Antibody substitutions against an HTH hxlR-type protein

The site on this HTH hxlR-type domain-containing protein from Alphaproteobacteria poses a mixed chemical problem. Helices present leucine and methionine side chains close to acidic and basic groups, and the adjoining loops add further polar atoms. An antibody Fv has to cover the nonpolar surface without stranding the charges around it. All structures and binding effects described here are computed, not measured.

Target sequence: MTYQPKRAPLEPCPVEEVLSIIGGKWKARILLLTSLGHETFSALGKMLPDAPDQVLATQLKALVDDGMLTKSAPTSVNGAGARYALTTDGQSMMTLLDSISDWGMARLEAKGHGWIPPGEKAA

Starting Fv: VH: EVQLEQSGAELMKPGASVKISCKATGYGSSIFNIEWIKQRPGHSLEWIGEIVAFLGYAYYNEKVKGKVTFTADASSNTAYMQLSSLTSEDSAVYYCARSENRGEYWGQGTTLTVSS VL: DIELTQSPATLSVTPGDSVSLSCRASQSIGSGLHWYQQKSHESPRLLIKYTDELLSGIPSRFSGSGSGTDFTLSINSVETEDFGVYFCQQSMDIPRTFGGGTKLDIK

Computed backbone of the complex, before any changes:
């Protein structure tokens, strides 16, 4: 009996798995802010004023679905927002993001960009 | 591991500006984020805001909007808080701290005294 | 802003007594309440995060409980090193806010 190889599509590489989880404009930012204790939709929205609410909601759902965050139910009758917390996998991802950030900052400095202080405000 | 060292005490006149520094040491931290806390004598702690180096972003408590500016120098792992148009209400101890889940690292505090 | 009200403002006890410090939030904060100790001329020190998670190196005589709007820090058999001011702090919304503090004094 001859084993048939799998279908022609590329096997995903480990790097593509990571990029599929943290890729895009918002996911790494959300993970970082969650690791800093900004764990509710309201808090994250205030820390990311340029993310429309619908975008933030979609990104949070994706991070939960990918196992980076858990979403807890509110504990109050009046519905305090759910808490989004890093999972063990989410904590591991933050270690990788730390390394990525180090590399990126060094590269920006080498280009003569220096660390740019935060903008005054988007508005 | 991580240590936060703040600049020394400041004695300032009303109307002046002052810049307080917070230098992080302990290596290994790729993401530089600092929150700032004010404590007036006999008062509780007041959260001023946070600079998040990864995002290039600062958030300010609305109560200090226009009074405070955060900056950072990633090459020296140093965060700065500038207070402008000083009044006696700005006399306080100012702390820097790290706000992540390991938020157990605080600077030693910088005493600011504003008097004529 | 989420307001935190601590009571009592001052609590005088003898070493060996057991005490409870109260923190009440103006709206539900789930379990997102943290406790700090500040001794004279020192920076605040985090004791408990998320209501009941004791930090490494903090004596087991400290414990936290509560949820929603009512939270308690308990110290079982107070020791002389425990005297100081205790602050609660919420992290569930921006701005982060602190309670007014409870001073634990020797009787």
């Amino acid at each position: 009996m001859t084993y048939q190889p799998k279908r022609a599509p590329l096997e995903p590489c480990p790097v593509e798995e990571v990029l599929s989880i943290i890729g895009g404009k918002w996911k790494a930012r959300i993970l970082l802010l969650t690791s800093l204790g900004h764990e509710t939709f309201s808090a994250l929205g205030k820390m990311l004023p340029d993310a429309p609410d619908q975008v933030l909601a979609t990104q949070l759902k994706a991070l939960v679905d990918d196992g980076m965050l858990t979403k807890s139910a509110p504990t109050s009758v009046n519905g305090a927002g759910a808490r989004y917390a890093l999972t063990t996998d989410g904590q591991s991802m933050m270690t990788l993001l730390d390394s990525i950030s180090d590399w990126g900052m060094a590269r920006l400095e080498a280009k003569g960009h220096g660390w740019i202080p935060p903008g005054e405000k988007a508005a | 591991e991580v240590q936060l060292e703040q600049s020394g005490a400041e004695l300032m006149k009303p109307g002046a500006s002052v810049k307080i520094s917070c230098k992080a040491t302990g290596y290994g931290s790729s993401i530089f984020n600092i929150e700032w806390i004010k404590q007036r004598p006999g008062h509780s702690l007041e959260w001023i805001g946070e600079i998040v180096a990864f995002l290039g972003y600062a958030y300010y408590n609305e109560k200090v909007k226009g009074k405070v500016t955060f900056t950072a120098d990633a090459s020296s792992n140093t965060a700065y808080m500038q207070l402008s148009s000083l009044t006696s209400e700005d006399s306080a101890v100012y702390y820097c701290a790290r706000s992540e889940n390991r938020g157990e690292y605080w600077g030693q505090g910088t005493t600011l005294t504003v008097s004529s | 802003d989420i307001e935190l009200t601590q009571s009592p403002a001052t609590l005088s006890v003898t070493p060996g007594d057991s005490v409870s410090l109260s923190c009440r939030a103006s709206q539900s904060i789930g379990s997102g309440l943290h406790w700090y100790q500040q001794k004279s001329h020192e920076s605040p020190r985090l004791l408990i995060k998320y209501t009941d998670e004791l930090l490494s190196g903090i004596p087991s005589r400290f414990s936290g409980s509560g949820s929603g709007t009512d939270f308690t820090l308990s110290i079982n058999s107070v020791e002389t090193e425990d005297f100081g001011v205790y602050f609660c702090q919420q992290s569930m919304d921006i701005p982060r806010t602190f309670g007014g503090g409870t001073k634990l004094d020797i009787k």

Numbering is sequential along each chain rather than following an antibody convention. Each design is compared with the parent sequence, meaning the best one so far, initially the starting Fv.

1. Heavy-chain S99G with light-chain Y50R leaves predicted affinity essentially unchanged. Arg50 replaces the tyrosine's hydrogen bond to target Glu39 with a salt bridge, but also brings positive charge close to target Arg83, so attraction and repulsion may cancel. Gly99 gives up only a glancing contact with target Leu36. The parent sequence stays.

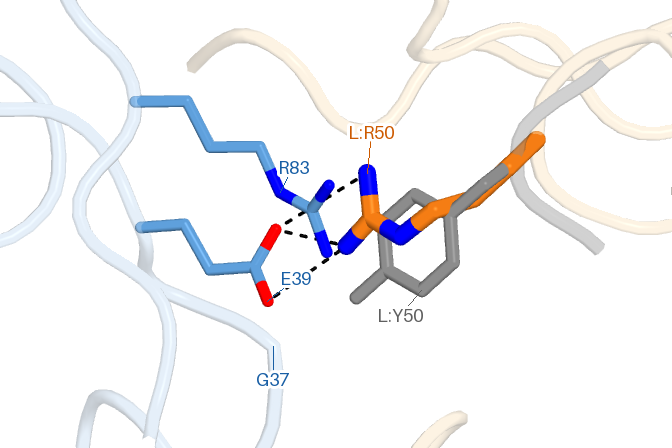
Light-chain Y50R beside target Glu39 and Arg83, with the old side chain gray, the new one orange and target residues blue. Throughout, dashed lines are the polar contacts of just the one model drawn; only those that persist from model to model count as bonds in the text.

2. Heavy-chain S30T with Y59D is expected to reduce affinity sharply and is discarded. In the parent sequence, Ser30 lies against target Asp102, and Tyr59 against target Lys46 and Met47. The variant cannot be placed reliably on the target, so its contacts are unknown. A carboxylate may cover methionine poorly, or threonine's extra methyl may crowd its site.

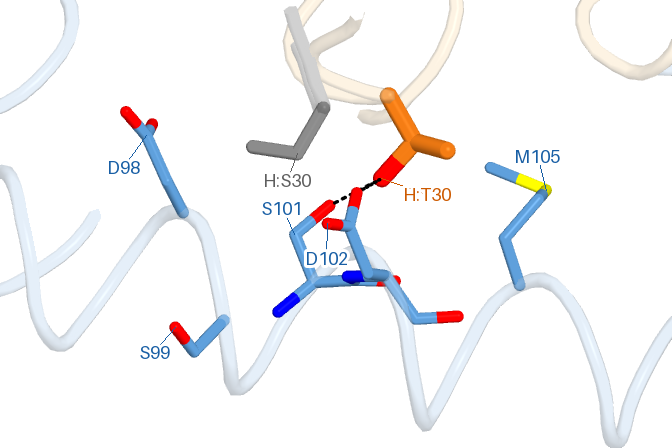
Heavy-chain S30T near target Asp98, Ser101, Asp102 and Met105.

3. With heavy-chain I51L and light-chain Y50F, predicted affinity is lower, and the pair is dropped. Phe50 still rests on target Glu39 and Arg83 but lacks the hydroxyl that bonded to Glu39. Neither Ile51 nor Leu51 holds a steady target contact, though nearby heavy-chain Tyr59 leaves target Lys46 while heavy-chain Ala72 meets target Trp115. Either substitution could be responsible.

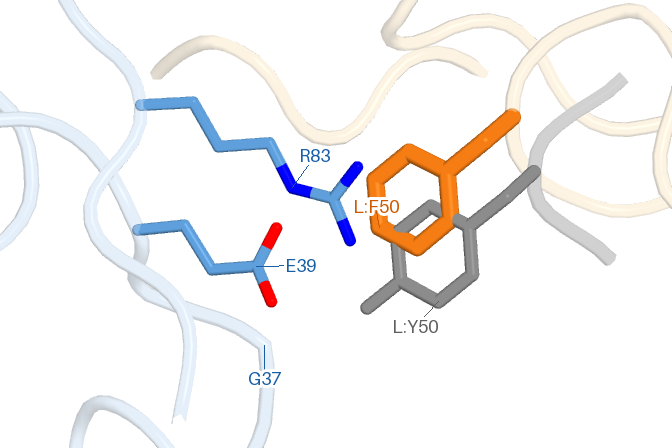
Light-chain Y50F with target Gly37, Glu39 and Arg83.

4. Light-chain Y50R with D93L scores below the parent sequence and is not kept. Arg50 makes the same contacts as in design 1, which scored level, so suspicion falls on D93L. Asp93 hydrogen-bonds to target Ser42 and forms a salt bridge with target Lys46, whereas leucine only grazes Ser42. A hydrocarbon side chain probably suits this polar spot poorly.

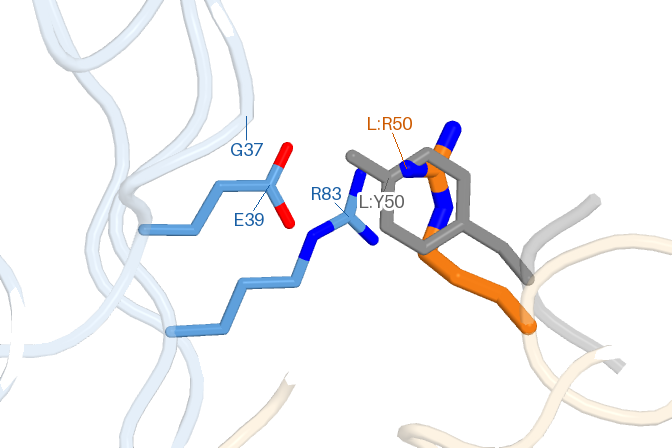
Light-chain Y50R between target Glu39 and Arg83.

5. Heavy-chain L55F with light-chain Y50W is predicted to bind about as well as the parent sequence, which is retained. Phe55 covers target Arg29, Leu32 and Leu33 just as leucine does. Trp50 preserves the packing on target Glu39 and Arg83 and, having a ring NH, still hydrogen-bonds to Glu39. Light-chain Glu53 and Lys49 both approach Arg83, with opposing charges. The larger rings appear to fit without net benefit.

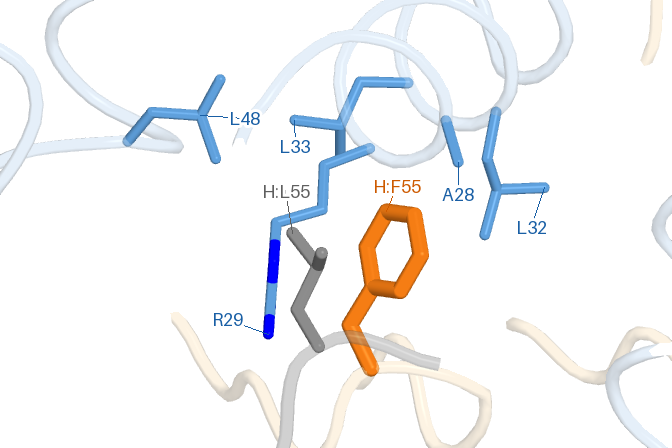
Heavy-chain L55F against target Arg29, Leu32 and Leu33.

6. Predicted affinity hardly moves with heavy-chain Y59F and S99A, and neither is adopted. Phe59 keeps tyrosine's contact with target Met47 but loses that with Lys46, suggesting that the hydroxyl is dispensable. Ala99, like serine, is too short to do more than brush target Leu36.

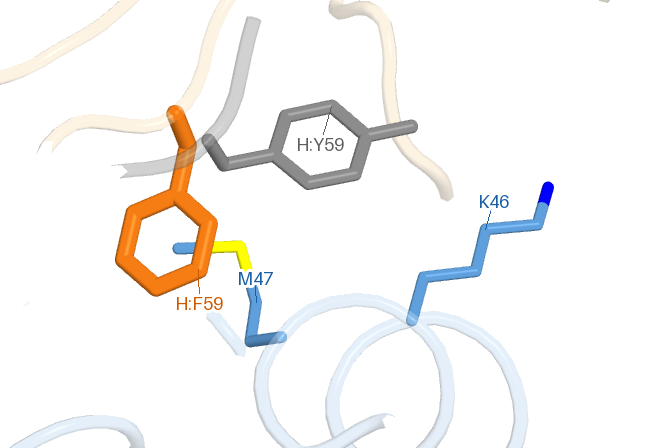
Heavy-chain Y59F next to target Lys46 and Met47.

7. Heavy-chain S99Y with light-chain I94L is a better predicted binder and becomes the parent sequence. Tyr99 lies against target Leu36 and Gly37, which serine scarcely reaches. Leu94 retains isoleucine's packing on target Lys46 and Met47 and its backbone hydrogen bond to Lys46, while extending to His38 and Ala43. Heavy-chain Ser29 also gains a hydrogen bond to target Asp98. Fuller surface coverage is a plausible explanation, though the substitutions' shares cannot be separated.

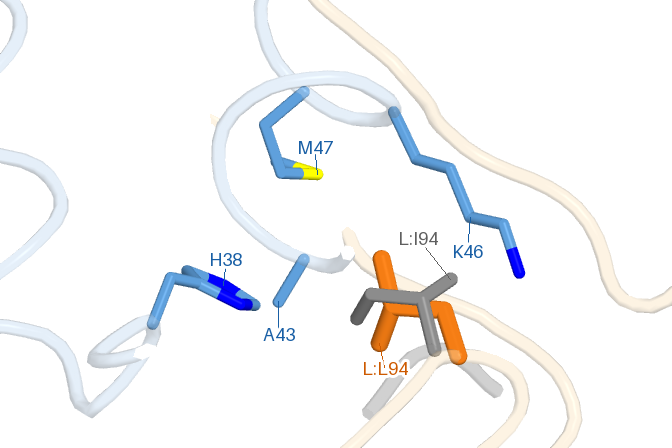
Light-chain I94L among target His38, Ala43, Lys46 and Met47.

8. Heavy-chain Y57F with light-chain D93E scores level with the parent sequence and is set aside. Phe57 stays on target Met47, exchanging Leu48 for Pro49. Glu93 loses aspartate's bonds to target Ser42 and Lys46 without an evident penalty. Those bonds alone may therefore not explain design 4; keeping a polar, acidic side chain here could matter more than its exact pairing.

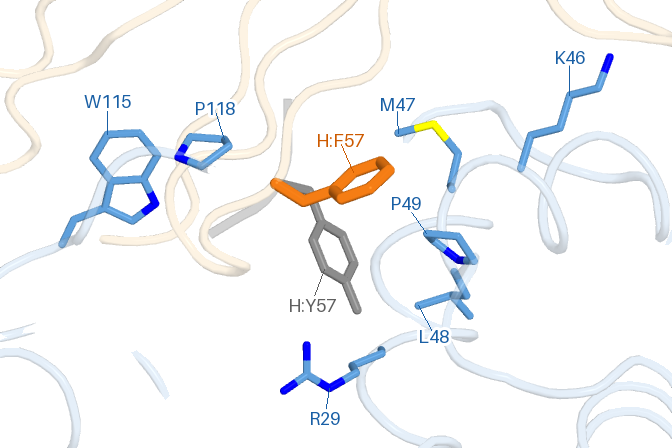
Heavy-chain Y57F near target Met47, Leu48 and Pro49.

9. Predicted affinity is higher with heavy-chain G28K and light-chain M92E, and both are carried forward. Lys28, like glycine, only skims target Asp102. Glu92 keeps the backbone hydrogen bond to target Thr40 but loses methionine's packing on Thr40 and Gly81, and some heavy-chain CDR-H2 packing also disappears. The contacts do not explain the gain, although longer-range electrostatics could contribute.

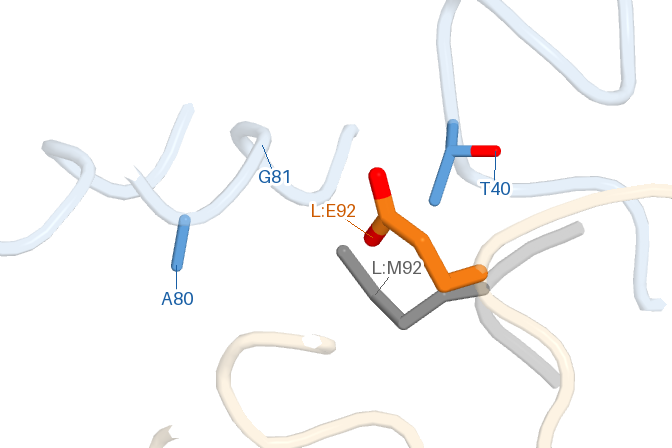
Light-chain M92E beside target Thr40, Ala80 and Gly81.

10. Light-chain L94Y with R96L is predicted to bind far worse and is rejected. Tyr94 keeps only target Met47 from leucine's broad contact patch and loses the backbone bond to Lys46. Leu96 cannot replace arginine's hydrogen bonds to target His38 and the Gly37 backbone. The Fv shifts, breaking light-chain bonds to target Glu39 and Thr40 as well. Together, the original residues probably hold the light chain in register.

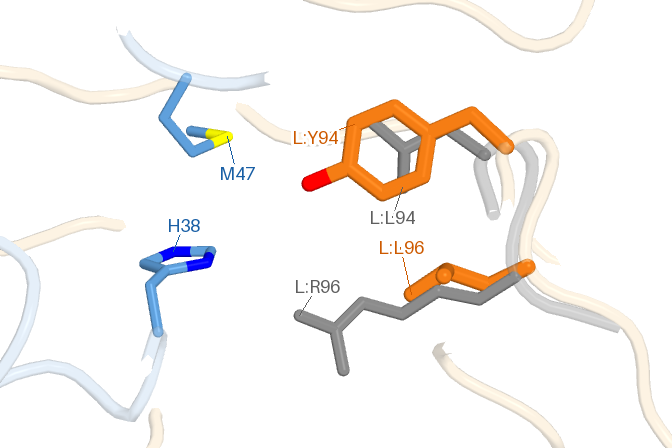
Light-chain L94Y and R96L near target His38 and Met47, with the old binder laid onto the new pose.

11. Heavy-chain N33V with light-chain S28M is a poorer predicted binder, so the parent sequence stands. Val33 contacts target Leu36 as asparagine does. Met28 sweeps more of the target loop around Asn78 and Ala80 than serine, but just as loosely. Light-chain Leu94 loses contact with target His38. These small differences leave the cause unclear.

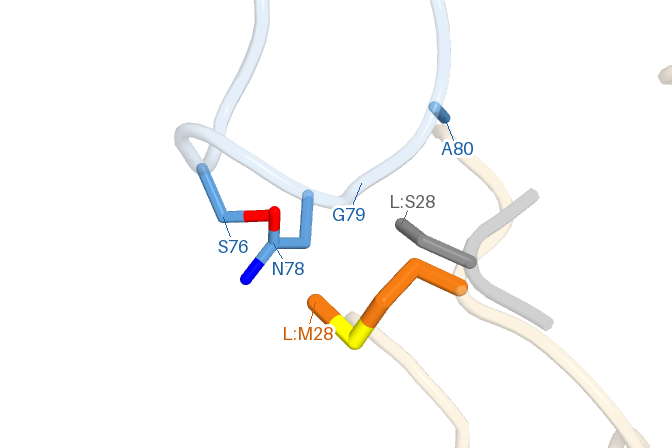
Light-chain S28M alongside target Ser76, Asn78, Gly79 and Ala80.

12. Predicted affinity is much lower with heavy-chain F32W and light-chain D93Y, and neither is retained. Phe32 rests on target Trp115, whereas Trp32 leaves it and merely grazes Leu36. Nearby heavy-chain Ser30 loses its hydrogen bonds to target Ser101 and Asp102 and its packing on Met105, suggesting that the larger ring displaces CDR-H1. Tyr93 meanwhile gives up aspartate's charge and its bonds to target Ser42 and Lys46. Both substitutions may contribute.

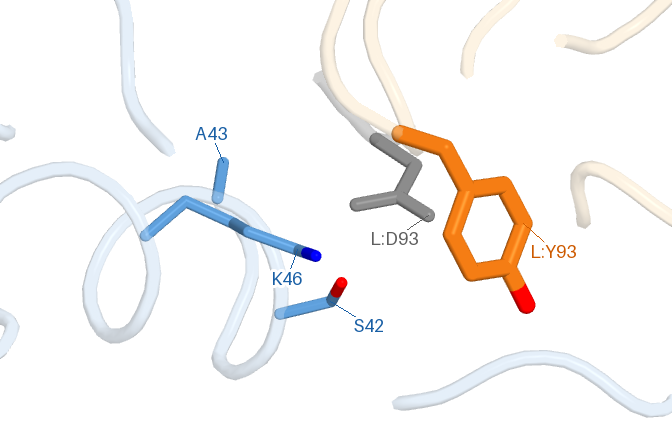
Light-chain D93Y by target Ser42, Ala43 and Lys46.

13. Heavy-chain A53L with G56V has little effect on predicted affinity and is not taken forward. Leu53 contacts target Trp115 as alanine does, and Val56 settles against target Ile116 and Pro117, which glycine only skirts. Heavy-chain Ala72 loses its contact with Trp115, so added bulk may simply redistribute packing along this loop.

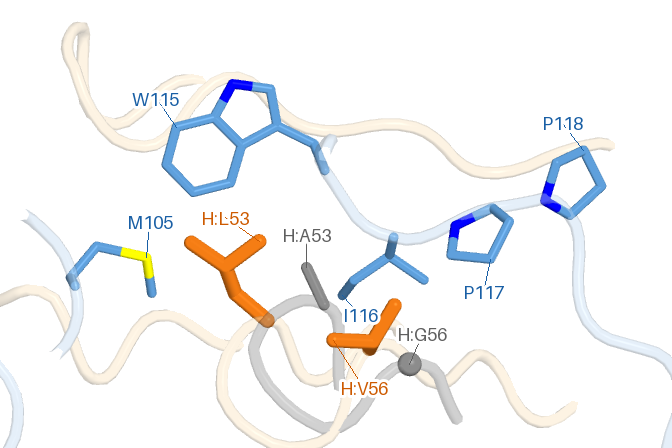
Heavy-chain G56V and A53L against target Trp115, Ile116 and Pro117.

14. Heavy-chain E100R with light-chain S91A is expected to enhance affinity and becomes the parent sequence. Glu100 has no lasting target contact, but Arg100 forms a salt bridge with target Asp98, hydrogen-bonds to Ser35 and lies along Ser35 and Leu36. Ala91, like serine, is only in marginal contact with target Thr40. Arginine's reach and complementary charge are the likelier source of the gain, though it is not tested alone. The gain comes despite light-chain Tyr50 losing its hydrogen bond to target Glu39.

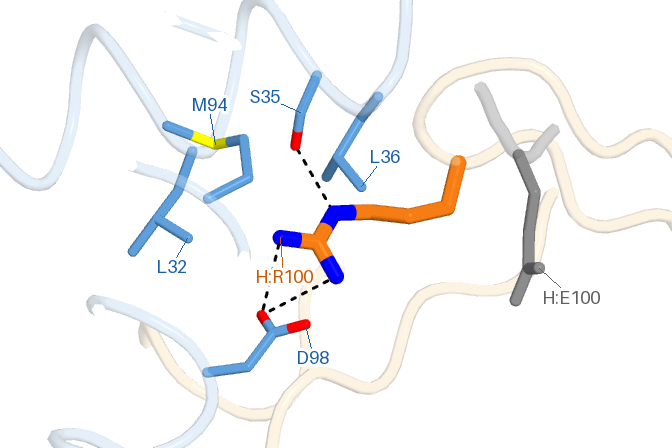
Heavy-chain E100R with target Ser35, Leu36 and Asp98.

15. Heavy-chain Y57W with Y59L scores about the same as the parent sequence, which stays. Both new side chains keep the tyrosines' contact with target Met47. Trp57 adds target Pro49 and Lys121, while Leu59 trades Lys46 for the terminal Ala122 and Ala123. Light-chain Arg96 loses its hydrogen bonds to target Gly37 and His38, which may offset the added packing.

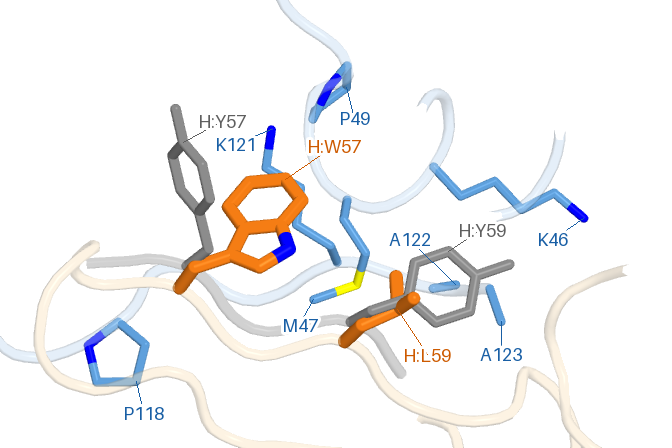
Heavy-chain Y57W and Y59L near target Met47, Pro49 and Lys121 to Ala123.

Design 14 is the best overall, with a confidently modelled interface and much higher predicted affinity than the starting Fv. It carries heavy-chain G28K, S99Y and E100R and light-chain S91A, M92E and I94L.

Final Fv: VH: EVQLEQSGAELMKPGASVKISCKATGYKSSIFNIEWIKQRPGHSLEWIGEIVAFLGYAYYNEKVKGKVTFTADASSNTAYMQLSSLTSEDSAVYYCARYRNRGEYWGQGTTLTVSS VL: DIELTQSPATLSVTPGDSVSLSCRASQSIGSGLHWYQQKSHESPRLLIKYTDELLSGIPSRFSGSGSGTDFTLSINSVETEDFGVYFCQQAEDLPRTFGGGTKLDIK

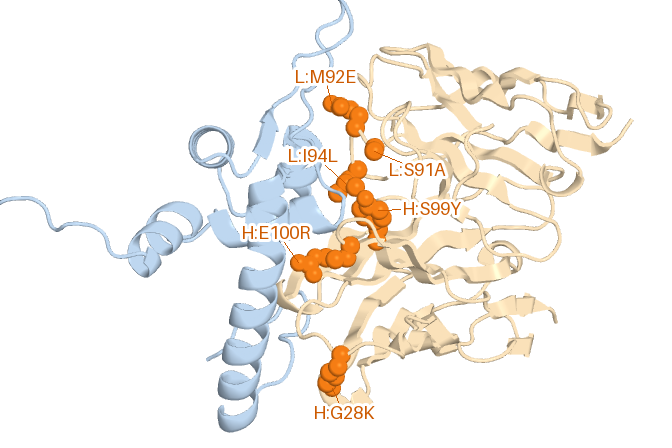
The final complex, with the target pale blue, the binder pale orange and side chains that differ from the start as orange spheres.

The predictions favor nonpolar coverage of target Leu32, Leu33, Leu36 and Met47, supplied by heavy-chain Ile31, Val52, Phe54, Leu55, Tyr57 and Tyr59, with an aromatic ring at heavy-chain 99 reaching Leu36 and Gly37. Positions 55, 57 and 59 accept other large hydrophobic residues without a predicted gain. Heavy-chain Ser30 and Phe32 are best preserved against target Ser101, Asp102 and Trp115.

Around this core, the predictions favor arginine at heavy-chain 100 facing target Asp98, an acidic residue at light-chain 93 near Lys46, leucine at light-chain 94 against Ala43 and Met47, and arginine at light-chain 96 bonding to Gly37 and His38. Although each is tested only in combination, the substitutions to avoid are aspartate at heavy-chain 59, tryptophan at heavy-chain 32, leucine or tyrosine at light-chain 93, and the pairing of light-chain Tyr94 with Leu96.